# Fitting a two-helix minibinder to 7-cyano-7-deazaguanine reductase

An arginine stands out at this site on bacterial NADPH-dependent 7-cyano-7-deazaguanine reductase, offering a charged tip and a long aliphatic stem on a helix that also carries lysines, a leucine and a phenylalanine. Facing it is a 66-residue minibinder.

Target sequence: MDQKEYTQDLQALGSHTDYPTRPDISILECFPNPSPGSDYSIRFDCPEFTSMCPVTGQPDYGRFEFEYEPDELCLESKSLKLYLFSFRNEAAFWEELSNRIADDLFTLLKPHSLRLTGYMNPRGAISITTTVRRGRSASER

Starting binder: SKAERIDALLDEFFEAYAYYMARMRGLWQAYERTGDEEYLRQHNEMSAEFDAYEADFLRKLAEARQ

Computed backbone of the complex, before any changes:
């Protein structure tokens, strides 16, 4: 990788991050907010998520969506895909995953606010929906 | 260029990922709904196919980065 890739949106996808086999916040990349004075939100819909049930070893299928109000940084979308994919073989409870993902995003992006909702597909006729909130929304400021 | 080749590999991988995960999710749902172990077998076979695809992708990505 030449030097210019260290400063581009492709760093985590290219030279500085191996293809991830385990979840890590370092997989995520961000770029400067192009509209730093604007009051706006950004929504990601992440329709195919999978991890492993820590009790049964069976796969869990679901989806996440999240919305954040950017301050200085915006999330790079290809790095998000790699980050979410890295959970494919991770054994963890859905509640833990939702909070961990929200914490990583909040730590990286330092947004004004973030809300993440995780929808676990039914297992034994029960589905779980988690909602995680961090920071202060525009209505709270 | 190198950056273009890497970007194309990633796009191809995420298309394959979407295909495999959607199908595996559907097979898992069918297994959960019916208890028919043929769906479980098909799910696990597709999972193994994706694992092989992923290994090949990782090799291509490593080569493209050199």
């Amino acid at each position: 990788m030449d030097q210019k890739e260290y400063t581009q949106d492709l760093q985590a996808l290219g030279s500085h991050t191996d293809y991830p086999t385990r979840p890590d916040i370092s997989i995520l990349e961000c770029f400067p907010n192009p509209s730093p004075g604007s009051d706006y939100s950004i929504r990601f819909d992440c329709p195919e998520f999978t991890s492993m049930c820590p009790v049964t070893g069976q796969p869990d299928y679901g989806r996440f969506e999240f919305e954040y109000e950017p301050d200085e940084l915006c999330l790079e979308s290809k790095s998000l895909k790699l980050y979410l994919f890295s959970f494919r073989n991770e054994a963890a409870f859905w509640e833990e995953l939702s909070n961990r993902i929200a914490d990583d995003l909040f730590t990286l992006l330092k947004p004004h606010s973030l809300r993440l909702t995780g929808y676990m597909n039914p297992r034994g006729a029960i589905s779980i929906t988690t909602t995680v909130r961090r920071g202060r929304s525009a209505s709270e400021r | 260029s190198k950056a273009e080749r890497i970007d194309a590999l990633l796009d191809e991988f995420f298309e394959a990922y979407a295909y495999y995960m959607a199908r595996m999710r559907g097979l898992w749902q069918a297994y959960e709904r019916t208890g028919d172990e043929e769906y479980l077998r098909q799910h696990n076979e597709m999972s193994a196919e994706f694992d092989a695809y992923e290994a090949d992708f990782l090799r291509k990505l490593a080569e493209a980065r050199q």

The structures and outcomes here reflect how a predictive model sees the interface, and none is an experimental measurement.

The arginine is target R88, met initially by F50, D51 and E54 on binder helix 2. Binder helix 1 runs past target K78, K81, L82 and F85 toward E48 and Y61. Each variant is made from the working design, the best so far, and compared with it. All mutations are in the binder.

## The helical face and its strand-side neighbors

The first variant pairs L10→A, at a residue with no stable target contact, with F50→A, whose ring lies against target F85 and R88. It is predicted to be deleterious and is dropped. A50 only grazes R88, so lost nonpolar cover is a plausible cause, though L10→A may contribute.

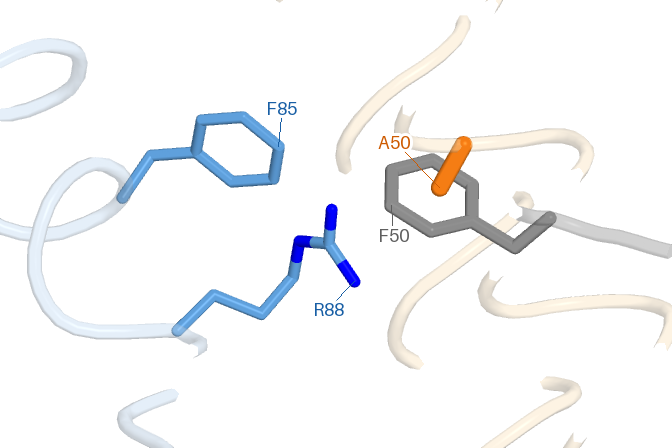
F50→A beside target F85 and R88, with the old side chain gray, the new one orange and target residues blue, as in all close-ups. Each close-up shows one of several predicted models, with close polar atoms joined by dashes; the description keeps to bonds found in a majority of the models.

F13→I changes a residue resting on target F85, while R25→W replaces an arginine that ion-pairs with target E48 and leans on Y61. The prediction is again deleterious. I13 merely brushes target Y19, and W25 lies against Y61, N121 and P122. Binder R65 gains a salt bridge to target D18, apparently too little to offset the lost contacts with E48 and F85.

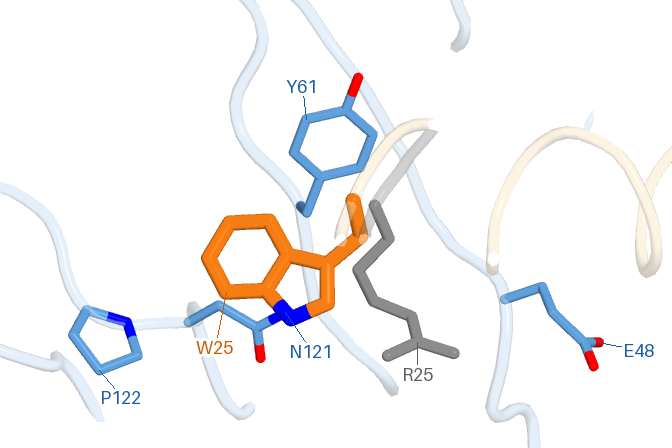
R25→W with target E48, Y61, N121 and P122.

Next, D11→L removes a salt-bridge partner of target K78, and F14→Y adds a hydroxyl to the ring touching K81 and L82. This pair is also predicted to be deleterious. L11 finds no lasting partner, Y14 trades L82 for F85, and binder F13 loses F85. Either the missing charge or the rearranged aromatic packing could be responsible.

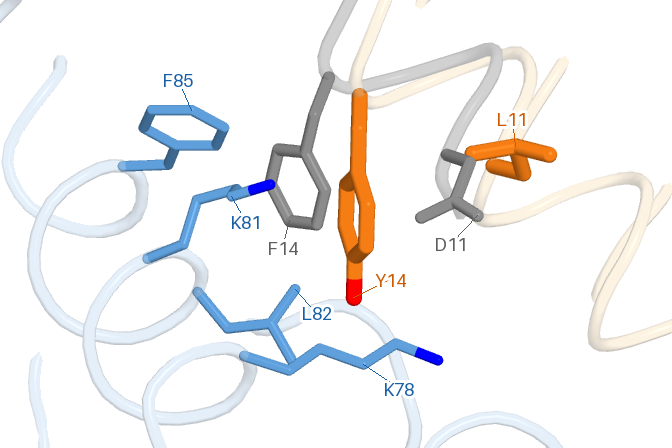
F14→Y and D11→L with target K78, K81, L82 and F85.

## Around F85, R88 and N89

S47→D alters a serine that just reaches target R88, and F50→L shrinks the side chain covering F85 and R88. The combination is predicted to be beneficial and becomes the working design. In a shifted pose, D47 forms a salt bridge to R88, L50 stays against that arginine, and binder M21 reaches target Y61. Better charge pairing may help, but neither mutation is tested alone.

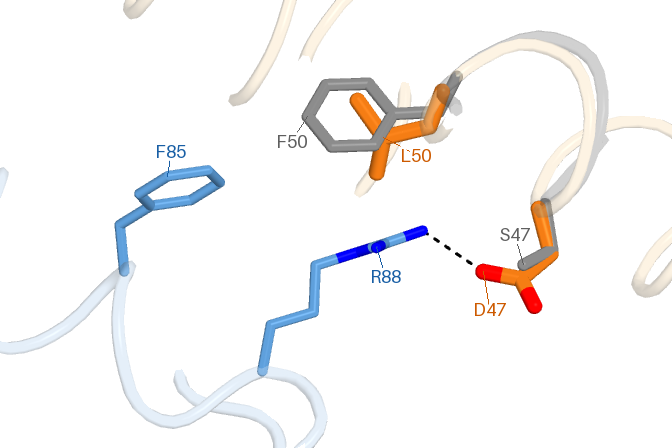
F50→L and S47→D beside target F85 and R88.

Y17→M replaces a tyrosine resting on target F85. Alone, it is predicted to be beneficial, and it is carried forward. Methionine keeps the F85 contact as the binder resettles: F13 gains target L82, F14 gains K78 and L50 regains F85, while M21 leaves Y61. A slimmer, flexible side chain probably lets its neighbors seat more closely on the target helix.

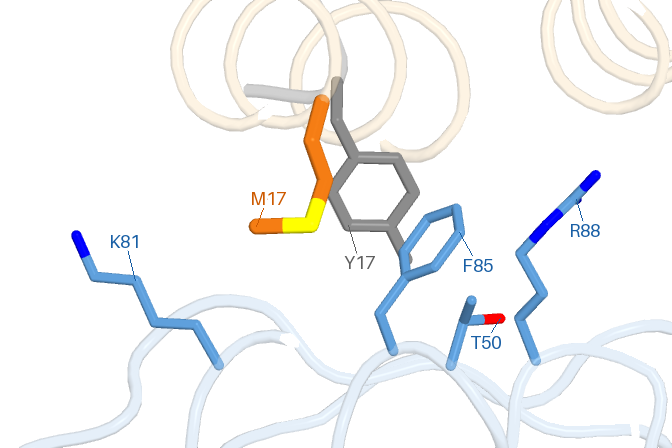
Y17→M among target T50, K81, F85 and R88.

A22→P comes with D47→H; the alanine skims target E48, and the aspartate is paired with R88. The model predicts a beneficial change, and both join the working design. The pose moves again, with P22 against E48, H47 hydrogen-bonded to target N89 and binder M17 reaching K81, although a few other nonpolar contacts lapse. With binder D51 and E54 already serving R88, position 47 may be more useful facing N89, but proline could equally explain the gain.

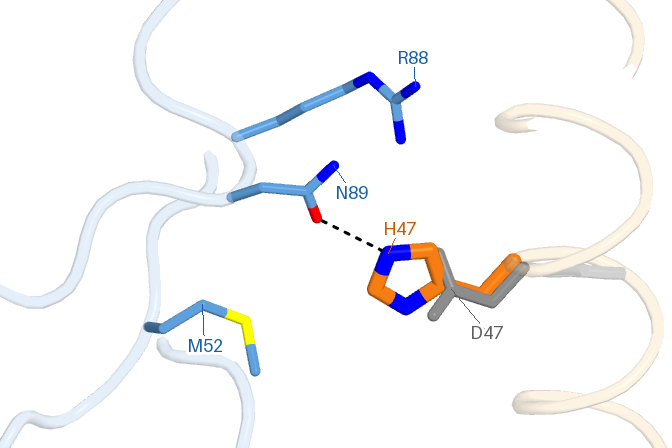
D47→H with target M52, R88 and N89, the old binder overlaid on the new pose.

## Helix 1 aromatics and the polar patch

F14→T removes the ring now spanning target K78, K81 and L82, and D51→P removes the carboxylate that pairs with R88 and hydrogen-bonds to N89. Together they are predicted to be strongly deleterious. T14 hydrogen-bonds to K81, P51 hardly reaches R88, and the displaced binder loses the bond from H47 to N89. Both sites give up contacts, and proline may also strain helix 2.

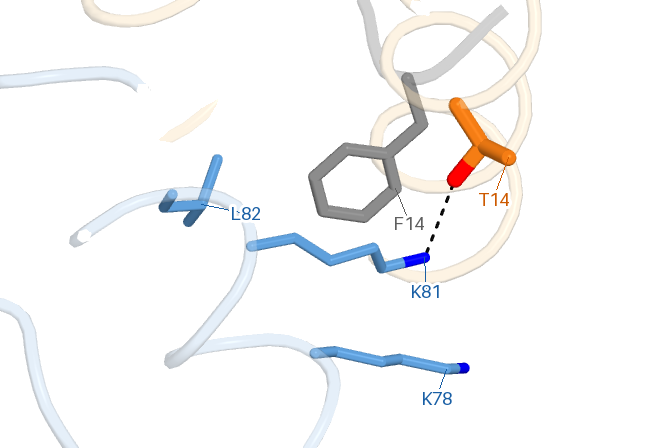
F14→T with target K78, K81 and L82.

K2→I changes a residue with no consistent target contact, and M24→F one that lightly touches target Y61. The predicted effect is strongly deleterious. I2 remains unengaged, while F24 settles against Y61. Despite some new contacts along helix 2, binder M21 and P22 lose target E48 and L50 loses F85. The larger ring may disturb the fit of its neighbors.

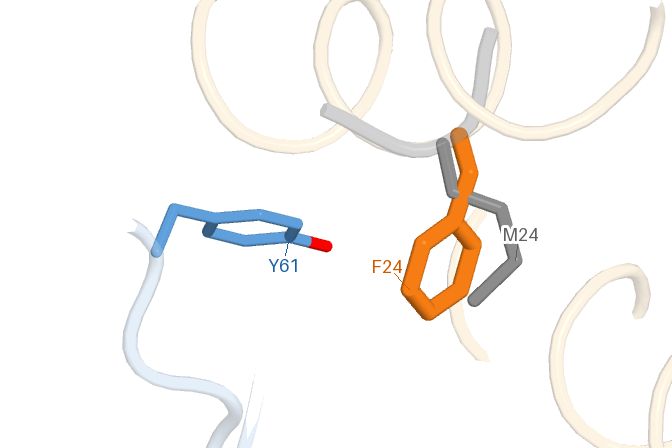
M24→F beside target Y61.

F14→Y returns at the ring covering target K78, K81 and L82, this time with S1→L at the unengaged N-terminus. This variant is predicted to be strongly deleterious too. L1 finds no partner and Y14 retains only K81; as the pose shifts, binder P22 leaves target E48 and L58 leaves Y19. Both tyrosine variants lose L82 at this position, suggesting the hydroxyl fits poorly.

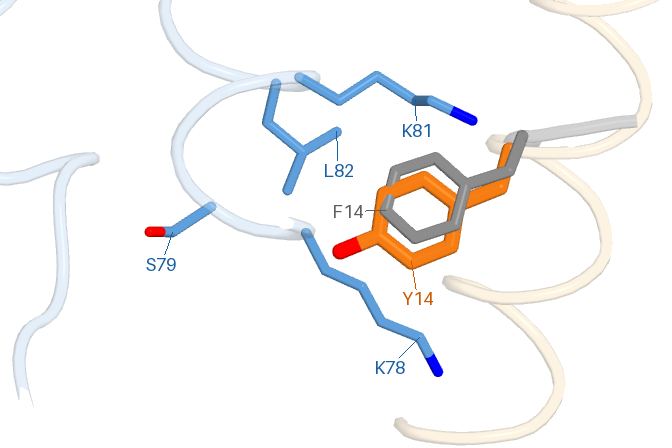
F14→Y with target K78, S79, K81 and L82.

D51→W replaces the partner of target R88 and N89, alongside F57→V at a residue now without a steady contact. The pair is predicted to be strongly deleterious. V57 stays unengaged, and W51 lies against R88 and N89 without the former polar bonds. Binder H47 loses N89 and L50 loses R88, consistent with a bulky ring unsettling the patch.

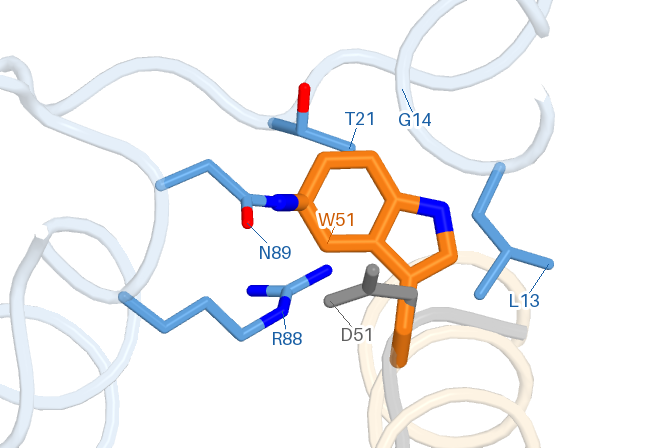
D51→W with target L13, G14, T21, R88 and N89, the old binder overlaid on the new pose.

D51→W is then made alone, exchanging the same link to target R88 and N89. It is still predicted to be strongly deleterious, so F57→V is not needed to explain the previous result. The indole rests on F85 and R88, but binder H47 again loses N89, and helix 1 gives up contacts with K81 and L82. Nonpolar surface seems a poor substitute for this carboxylate.

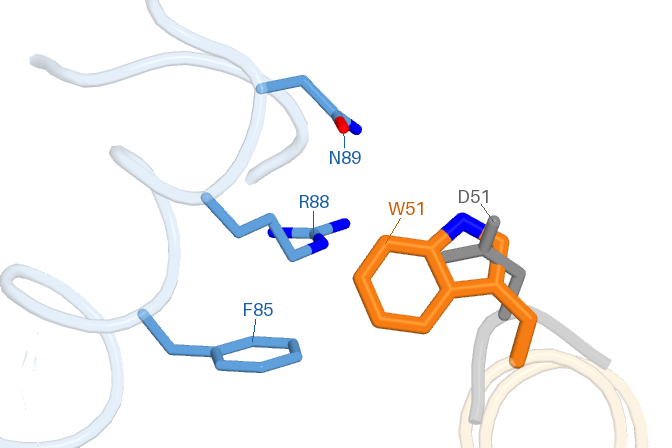
D51→W beside target F85, R88 and N89.

R25→Y and D51→L take away the charges facing target E48 and R88, respectively. The outcome is predicted to be strongly deleterious, and the model cannot place the binder reliably. No new contacts can be read, though losing ion pairs on both helices is a reasonable explanation.

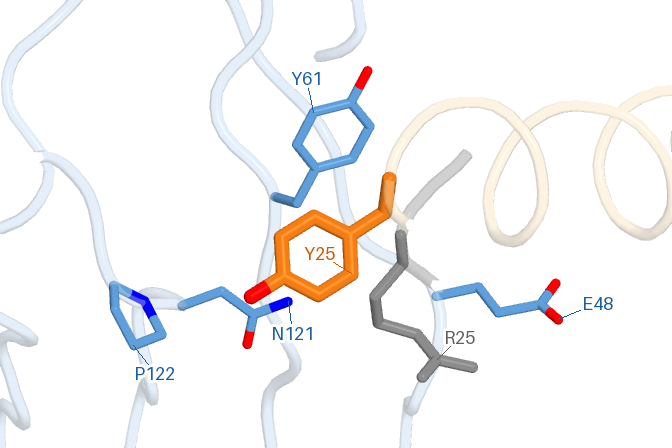
R25→Y with target E48, Y61, N121 and P122.

## The Y19 loop

K2→N, at a residue free of the target, accompanies L61→K, at a leucine touching target Y19. The result is predicted to be neutral, leaving the working design unchanged. Neither new side chain holds a contact, which suggests that the leucine's contribution is modest.

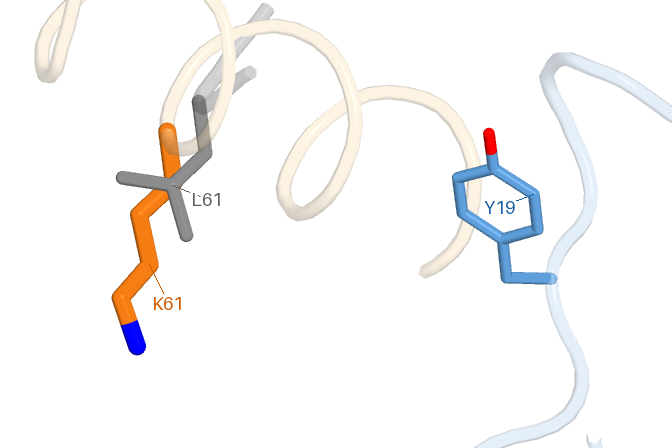
L61→K near target Y19.

F57→L changes a residue that touched target Y19 in the starting design but no longer does so steadily. It is predicted to be deleterious. L57 has no stable partner either, so target contacts do not explain the result; the ring may support the binder's own core.

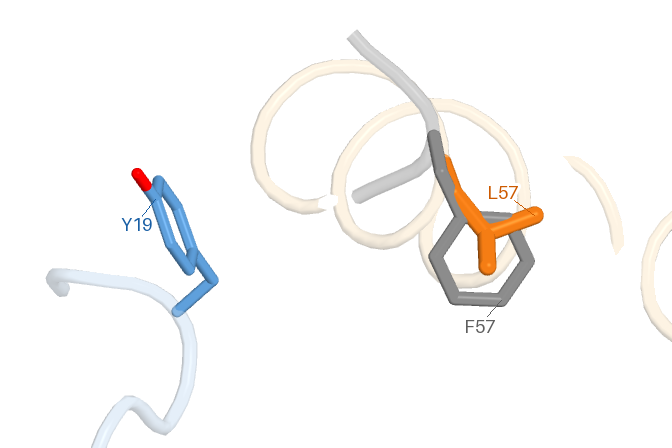
F57→L near target Y19.

## The charged contacts and the rim

E32→Y alters a glutamate at the fringe of target P122 and R123, and D51→H replaces the carboxylate engaging R88 and N89. A strongly deleterious effect is predicted. Y32 lies against R123, but H51 only grazes its partners, and binder H47 loses N89 in the shifted pose. Histidine can hydrogen-bond, yet lacks the negative charge that probably matters here.

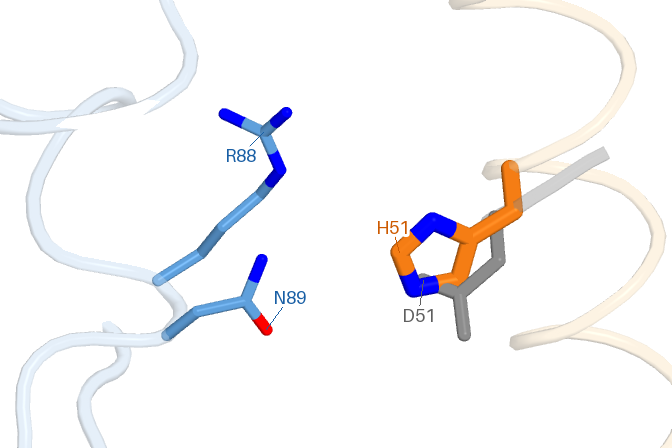
D51→H with target R88 and N89.

L50→Q makes the residue covering target F85 and R88 polar, while D51→S shortens and neutralizes its neighbor at R88 and N89. This is predicted to be strongly deleterious, with no dependable binding geometry emerging. Presumably the patch suffers from losing nonpolar cover and charge pairing at once.

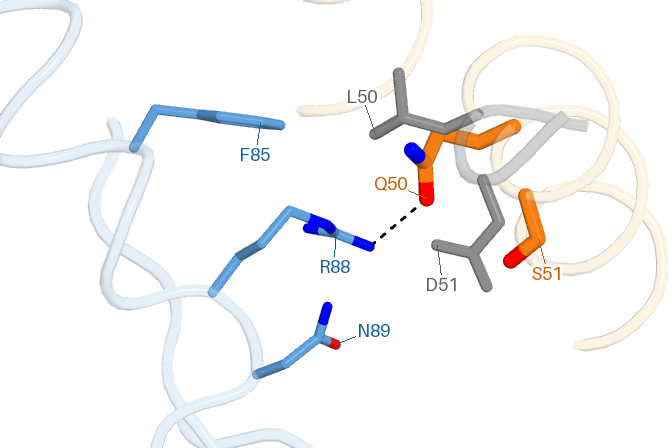
D51→S and L50→Q with target F85, R88 and N89.

D51→E lengthens the side chain bonded to target R88 and N89, and E54→M replaces another salt-bridge partner of R88. The prediction is neutral, and the pair is not adopted. Although the pose shifts, E51 preserves both kinds of polar bond, and M54 lies across F85 and R88. The acid at 51 therefore appears more important than the one at 54.

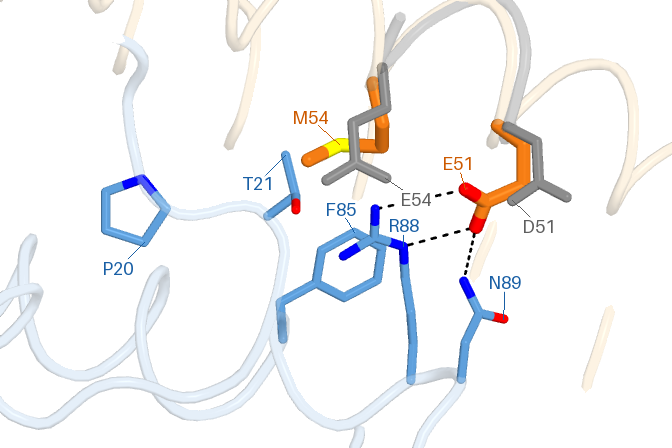
D51→E and E54→M with target P20, T21, F85, R88 and N89.

F14→M replaces the ring on target K78, K81 and L82, while R25→Y replaces the arginine at E48 and Y61. The variant is predicted to be deleterious. M14 keeps the same partners; Y25 touches Y61 and hydrogen-bonds to N121 but loses E48. The missing salt bridge is the likelier cause, though methionine may also fill its space less well.

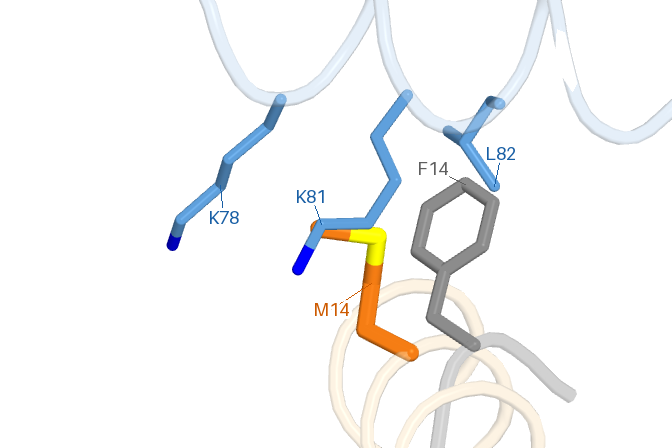
F14→M with target K78, K81 and L82.

K2→E reverses a charge with no regular target partner, and L61→M alters the leucine on target Y19. The change is predicted to be neutral and is not kept. Neither residue engages the target steadily, while binder M21 gains target F49. Again, position 61 seems tolerant.

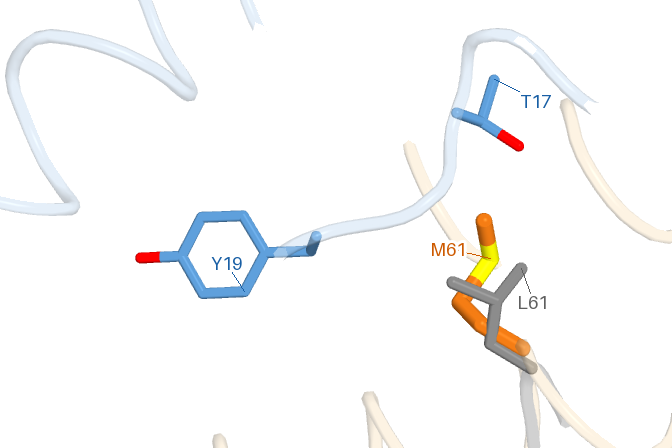
L61→M near target T17 and Y19.

## What this target asks of a binder

The best design overall carries Y17→M, A22→P, S47→H (by way of aspartate) and F50→L. It is predicted to be far better than the start, with a confidently modelled interface.

Final binder: SKAERIDALLDEFFEAMAYYMPRMRGLWQAYERTGDEEYLRQHNEMHAELDAYEADFLRKLAEARQ

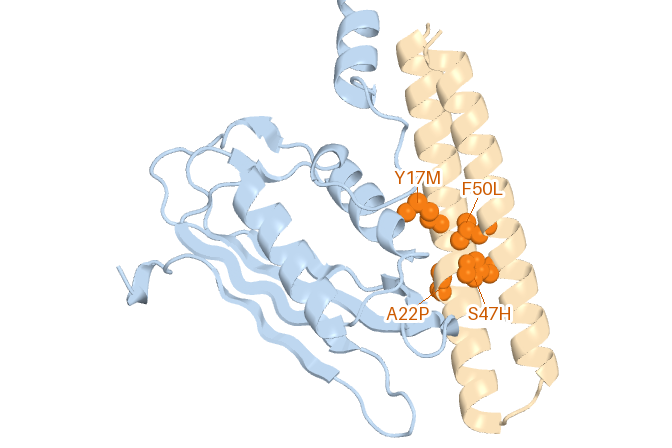
The final complex, with the target pale blue, the binder pale orange and side chains that differ from the start as orange spheres.

The predictions most clearly favor an acid at binder position 51, engaging target R88 and N89. Aspartate serves, glutamate is tolerated alongside M54, and every variant with a nonacidic replacement fares far worse. Nearby, they favor nonpolar L50 over F85 and R88, with H47 reaching N89.

Along the target's K78 to F85 face, the preferred binder surface is hydrophobic: F13, F14 and a flexible M17. Toward the strands, the predictions favor R25 paired with target E48, with P22 beside it. Binder W28 and H43 also meet target Y61, but their importance is untested.

Binder positions 2 and 61 look permissive, whereas F57 is worth keeping even without a steady target contact. Tyrosine at 14, aromatics at 24 or 25 and alanine or glutamine at 50 look best avoided, although those warnings rest on paired mutations. Above all, the predictions discourage trading the charge at 51 for nonpolar bulk.